# Antibody Fv variants against a YlbF family regulator

The target is a YlbF family regulator from a candidate division WWE3 bacterium.

Target sequence: MTASLTAKQIKEKIQSYQAELEELTQKYNELVKKGGGGRVIHEDAASEYKFFKRKVLEGRIKLTEEIIDEYQNLLEN

Starting Fv, numbered sequentially along each chain: VH: EVQLVESGGGLVQPGGSLRLSCAASGFTVGKYAMHWVRQAPGKGLEWVAGISPDGSETYYADSVKGRFTISADTSKNTAYLQMNSLRAEDTAVYYCARDRSQSLNYFKYWGQGTLVTVSS VL: DIQMTQSPSSLSASVGDRVTITCRASQDIEDKLAWYQQKPGKAPKLLISWAEKLASGVPSRFSGSGSGTDFTLTISSLQPEDFATYYCQQWYAFPLTFGQGTKVEIK

This is the structural model for those sequences.
């Protein structure tokens, strides 16, 4: 429950989650480069592992973006 | 508060050169991918160029490759688009845009645009 | 290059109407699609990311759906301020590409 947070505290939360988002997108892009730049269906376990790892990072990125948006909406109330 | 302000547009003859600037505030240019997107009068949006956060990678639309160069100067917190060998079809409003997250390549922050007119 | 084709190119609708705009990619782009709104003389505004995620400050009457090659933007109850041109954009691969735009006019 965040109803008691000040605007300063909300801005600090946004900054913290933005820093996490930056780290996640760096890892995501590094993984995409190592995976051969595309959607090629891979024949071995290492390639399938990189695909699943990429999808996990996508999920974390989406969630982190959602959290930032929720805090930004609180500032706009 | 993130703001992007483009400048450097104007009237230029075919074959001429022009440098656009995108002055940023509220964030550090070297931390985010930066892009230029243009819009010819009465037409749709066209992505033109992009630069990675650390500046190590640059990307261009085929229509401008070899003629335009995107760059960034972190000490001035500014991105640039050097446009050479300009053609009439380069006439457009040029927008500077910043990546939403860091380098996913969709855009939450846009400048107001600067008009480039290429005409004899 | 991945081509993005929007339909329709323009439409007229009344306040309160449900409006649907489609965007088709020339190849599978997963969910790497954004929607933008642009009003005359203004820069584009991000509405939707990841095909379906509503951006901060965007009214809930906007929604996005789809994955792969076929995507839709829906305005559930058109308001006067929704008079604008809408663009889809893929960010699956370089070069980044936009659809040609859909102009929404209020009757």

Every structure and binding outcome described here is computed rather than measured.

## CDR-L2, CDR-L1 and the CDR-H3 tip

Step 1. For this binder, light p.Trp50Met + p.Lys53Tyr + p.Leu54Asn is predicted to hinder binding greatly. Light Trp50 originally covers target Glu58 and Lys62 and hydrogen-bonds to Glu65, while light Lys53 pairs with target Glu66. Methionine lacks the ring and its donor, and tyrosine the charge, but the variant cannot be placed reliably. The start remains the running best.

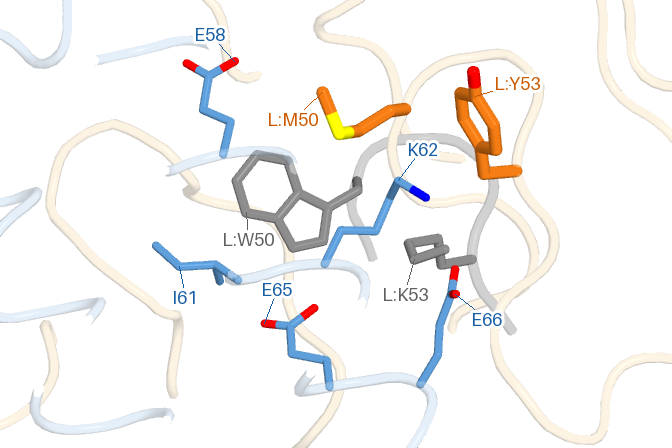
Light p.Trp50Met + p.Lys53Tyr, with old side chains gray, new ones orange, and target residues including Glu58, Lys62, Glu65 and Glu66 blue. Throughout, dashed lines are the polar contacts of just the one model drawn; some don't hold up in repeat predictions, and the text doesn't count them.

Step 2. Relative to the running best, heavy p.Leu104Pro + light p.Glu30Asp + light p.Asp31Tyr greatly weakens the predicted association. No dependable pose emerges. The swaps may disturb salt bridges from light Glu30 to target Arg54 and Lys55, and from light Asp31 to target Lys62. Proline could also distort the loop where heavy Leu104 meets target Thr25 and Tyr28.

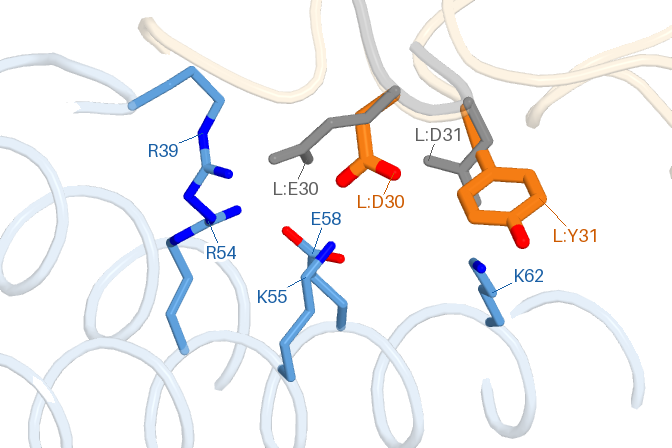
Light p.Glu30Asp + p.Asp31Tyr, overlaid on the earlier pose, near target Arg54, Lys55 and Lys62.

Step 3. Consider heavy p.Tyr32Arg + heavy p.Ser103Arg + light p.Glu30Ile. It severely hurts predicted binding. Isoleucine cannot keep the salt bridges of light Glu30, and arginine may crowd the spot where heavy Ser103 hydrogen-bonds to target Asn29. Without a trustworthy pose, both explanations are tentative.

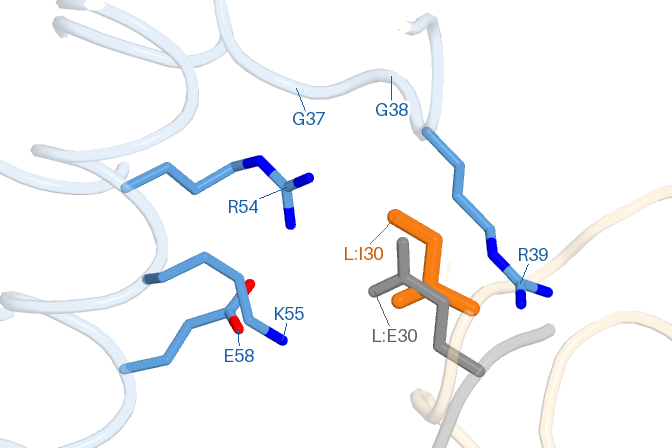
Light p.Glu30Ile near target Arg54, Lys55 and Glu58.

## Around target Glu65 and Asp69

Step 4. For this binder, heavy p.Tyr106Leu + light p.Ser56Arg is predicted to be roughly binding-neutral and is not kept. Heavy position 106 loses its hydrogen bond to target Glu65. The long light Arg56 gives up serine's bond to target Asn73 but bonds to Gln72 and forms a salt bridge with Glu76, so gains may offset losses.

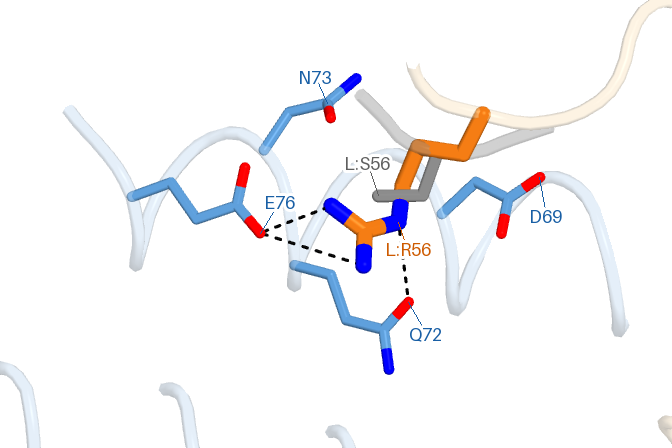
Light p.Ser56Arg near target Gln72, Asn73 and Glu76.

Step 5. Relative to the running best, heavy p.Arg100Thr + light p.Asp31Lys + light p.Ala55Glu weakens the modelled association. Salt bridges from heavy Arg100 to target Asp69 and from light Asp31 to target Lys62 disappear, and light Glu55 brings a like charge toward target Asp69. Light Glu52 and Lys53 take over those partners, apparently without fully compensating.

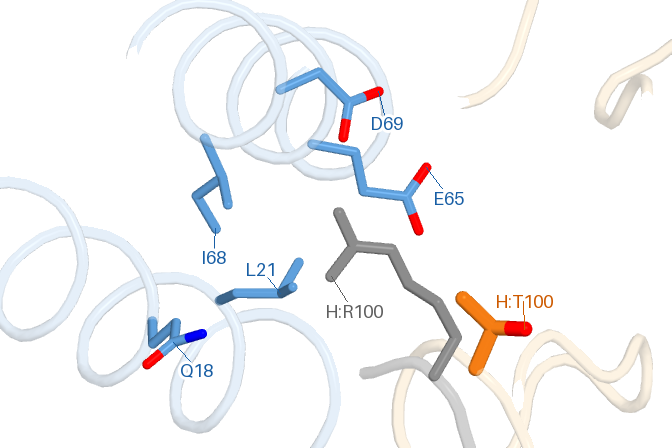
Heavy p.Arg100Thr near target Glu65 and Asp69.

Step 6. Consider light p.Ser49Gly + p.Lys53Leu + p.Leu54Ser. It leaves predicted binding about the same and is set aside. Light Leu53 still rests against target Lys62 but cannot pair with Glu66, and the other swapped residues make no lasting contact. That salt bridge seems dispensable, casting suspicion on the loss of light Trp50 in step 1.

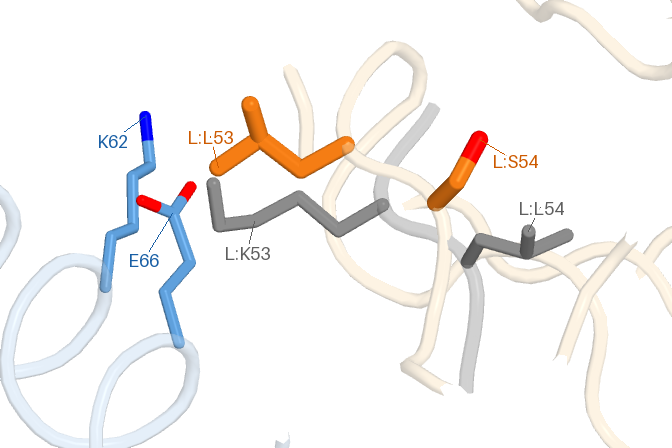
Light p.Lys53Leu + p.Leu54Ser near target Lys62 and Glu66.

Step 7. For this binder, heavy p.Arg100Tyr + heavy p.Ser101Pro + light p.Lys32Leu is expected to hinder binding greatly. The original side chains make polar contacts with target Asp69, Glu65 and Glu58, respectively. Uncharged, more hydrophobic replacements probably suit this acidic stripe poorly, although the new pose is uncertain.

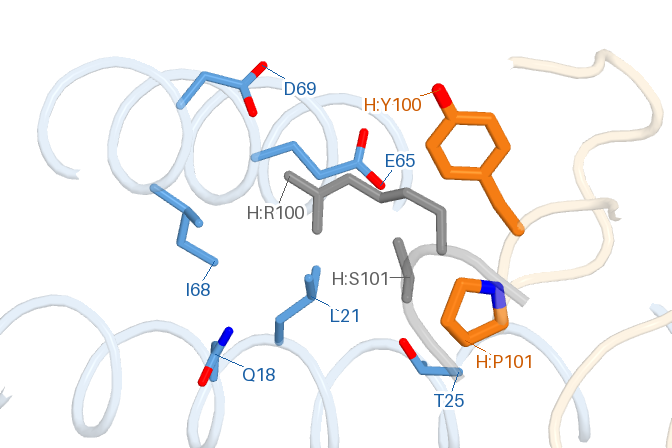
Heavy p.Arg100Tyr + p.Ser101Pro near target Leu21, Glu65 and Asp69.

Step 8. Relative to the running best, heavy p.Tyr32Thr + heavy p.Arg100Asn + light p.Glu30Trp weakens the computed association. In a shifted pose, heavy Asn100 only grazes target Glu65 and Asp69, and light Trp30 leans on target Arg54. Both positions lose their salt bridges, which these neutral contacts apparently cannot replace.

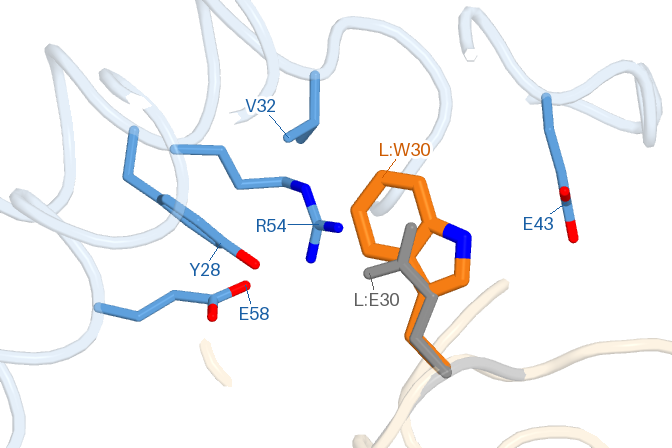
Light p.Glu30Trp near target Arg54 and Glu58, with the old binder overlaid on the new pose.

## CDR-H3 between the target helices

Step 9. Consider heavy p.Tyr32Phe + p.Ser101Asn. It hardly changes predicted binding and is not retained. Heavy Asn101 preserves serine's contact with target Leu21 and hydrogen bond to Glu65, while fitting more closely against the latter. Heavy Phe32 stays peripheral, and light Lys53 trades target Glu66 for Glu65 and Asp69.

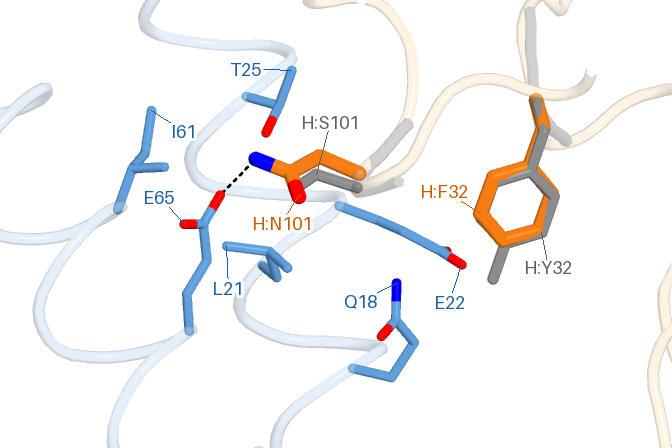
Heavy p.Tyr32Phe + p.Ser101Asn near target Gln18, Leu21 and Glu65.

Step 10. For this binder, heavy p.Ser101Asn + heavy p.Ser103Ala + light p.Ala55Gln is predicted to help binding and becomes the running best. Heavy Asn101 behaves as in step 9, heavy Ala103 keeps only the backbone bond to target Asn29, and light Gln55 merely brushes target Asp69. The benefit may be indirect: heavy Arg100 gains a salt bridge to target Glu65, and light Gly57 a backbone hydrogen bond to target Asn73. No single swap can be credited.

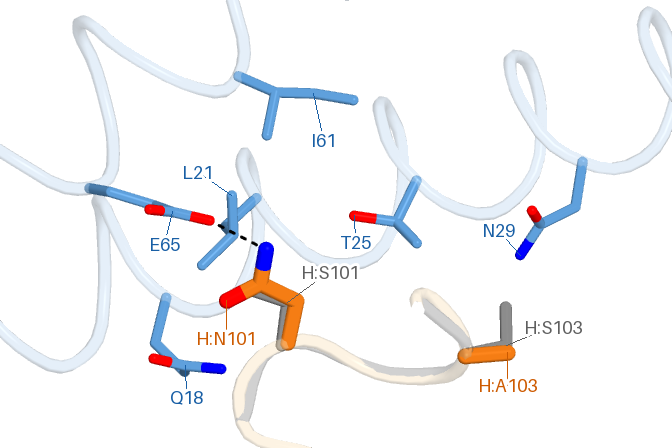
Heavy p.Ser101Asn + p.Ser103Ala near target Leu21, Asn29 and Glu65.

Step 11. Relative to the running best, heavy p.Tyr59Ile + heavy p.Arg100Val + light p.Ser56Asp sharply weakens the predicted association. No reliable complex results. Valine cannot pair with target Glu65 and Asp69, and light Asp56 would sit beside the latter acid, so charge mismatch is plausible.

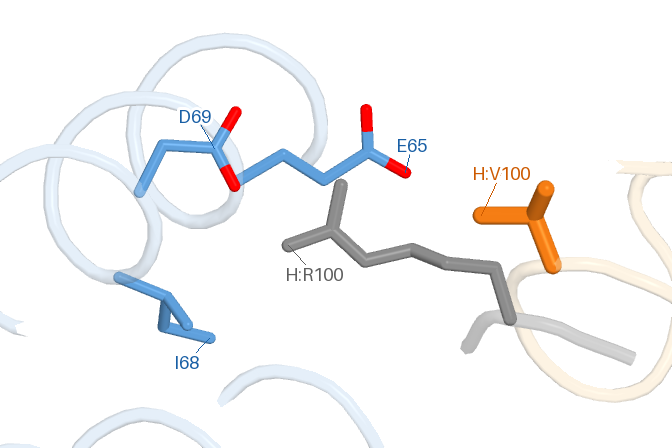
Heavy p.Arg100Val near target Glu65, Ile68 and Asp69.

Step 12. Consider heavy p.Asn101Thr + p.Leu104Phe. It hurts modelled binding. The pose shifts, with the bulkier heavy Phe104 touching target Tyr28 and Ile61. Heavy Thr101 gains a backbone bond to target Thr25, but target Glu65 loses its hydrogen bond from this position and its salt bridge from heavy Arg100, probably a poor exchange.

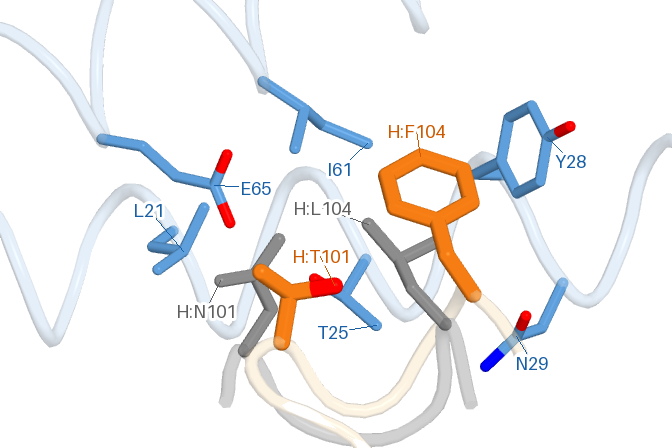
Heavy p.Asn101Thr + p.Leu104Phe near target Thr25, Tyr28, Ile61 and Glu65.

Step 13. For this binder, heavy p.Asn101Ser + heavy p.Tyr106Asn + light p.Glu30Asn is predicted to hinder binding greatly. Heavy Ser101 still bonds to target Glu65, heavy Asn106 does not, and light Asn30 forfeits the salt bridges to target Arg54 and Lys55. Since the start carries heavy Ser101 and step 4 tolerates losing heavy Tyr106, the missing charge is the likeliest cause.

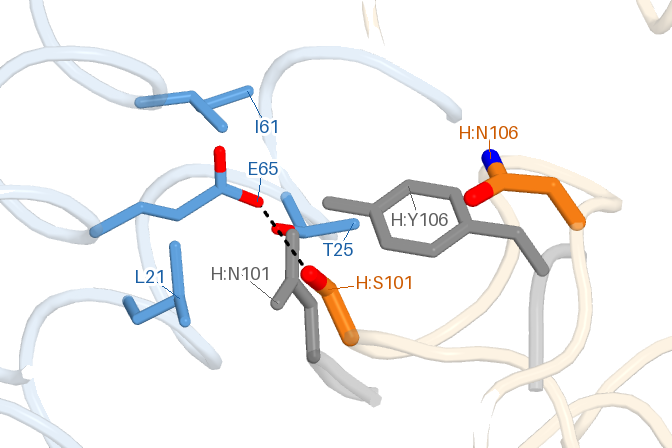
Heavy p.Asn101Ser + p.Tyr106Asn near target Leu21 and Glu65.

Step 14. Relative to the running best, heavy p.Asn101Arg + light p.Tyr92Gln weakens the computed association. Despite its charge, heavy Arg101 lies against target Thr25 instead of pairing with Glu65, perhaps because it is too long. Light Trp50 also loses its bond to target Glu65, and light Gln92 only skims target Arg39, where tyrosine rested.

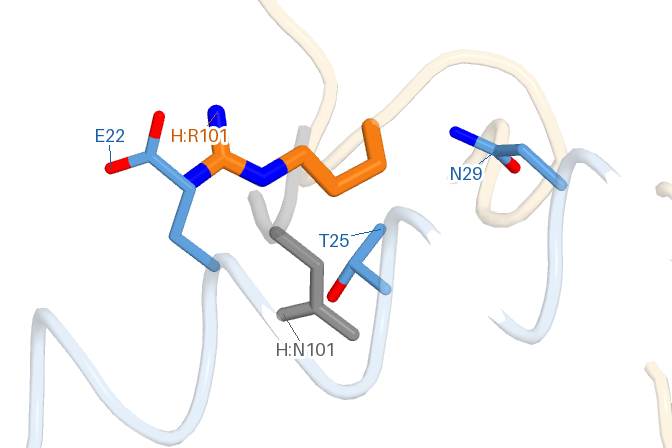
Heavy p.Asn101Arg near target Glu22, Thr25 and Asn29, with the old binder overlaid on the new pose.

## Around target Lys62 and the Gly38 loop

Step 15. Consider light p.Glu52Asp + p.Lys53Ser. It helps predicted binding and is carried forward. Light Asp52 forms a salt bridge with target Lys62, whereas glutamate had no steady partner, and light Ser53 hydrogen-bonds to target Glu66 in place of a salt bridge. Light Trp50 also reaches target Ile61. Shorter side chains may seat this loop better, despite placing an acid near target Glu66.

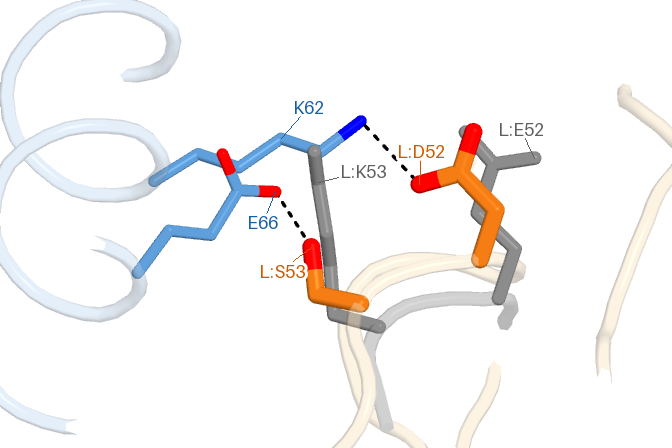
Light p.Glu52Asp + p.Lys53Ser near target Lys62 and Glu66.

Step 16. For this binder, heavy p.Asp99Asn + light p.Ala93Ser is predicted to help binding and is kept. Direct contacts do not explain this: heavy position 99 has no stable target contact before or after, and light Ser93 only grazes target Gly38. CDR-H3 may settle differently, as heavy Gln102 gains contact with target Glu22 and a backbone bond to Asn29.

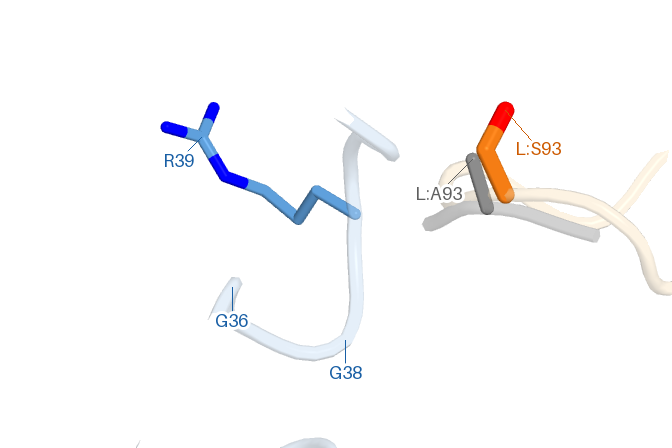
Light p.Ala93Ser near target Gly36, Gly38 and Arg39.

## The whole interface

The best design combines steps 10, 15 and 16. It is predicted to bind far better than the start, with a confidently modelled interface.

Final Fv: VH: EVQLVESGGGLVQPGGSLRLSCAASGFTVGKYAMHWVRQAPGKGLEWVAGISPDGSETYYADSVKGRFTISADTSKNTAYLQMNSLRAEDTAVYYCARNRNQALNYFKYWGQGTLVTVSS VL: DIQMTQSPSSLSASVGDRVTITCRASQDIEDKLAWYQQKPGKAPKLLISWADSLQSGVPSRFSGSGSGTDFTLTISSLQPEDFATYYCQQWYSFPLTFGQGTKVEIK

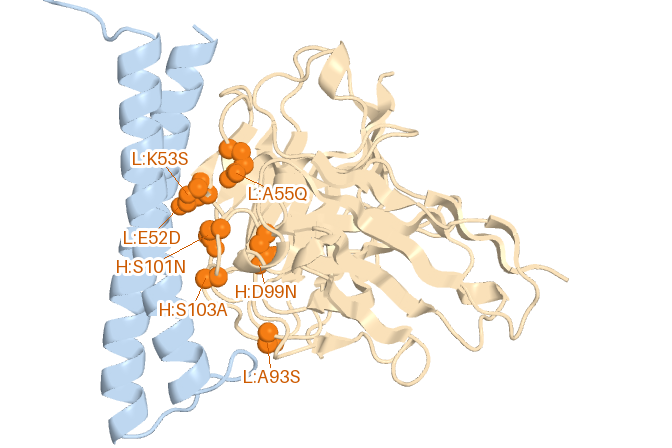
The final complex, with the target pale blue, the binder pale orange and side chains that differ from the start as orange spheres.

The predictions favor matching the charges along the target helix from Arg54 to Asp69. Heavy Arg100 supplies a long cation for target Glu65 and Asp69, and light Glu30 an acid for target Arg54 and Lys55. Every variant replacing either fares worse, though always alongside other swaps. Between them, the favored arrangement has light Lys32 pairing with target Glu58, aromatic light Trp50 covering target Glu58 and Lys62, and short, polar light Asp52 and Ser53 meeting target Lys62 and Glu66.

In CDR-H3, the models favor a compact donor to target Glu65 at heavy position 101, and modest aliphatic residues at heavy 103 and 104 against target Tyr28. They disfavor combinations that put proline or extra bulk at this loop's tip, remove the main salt bridges, or add acids beside target Asp69.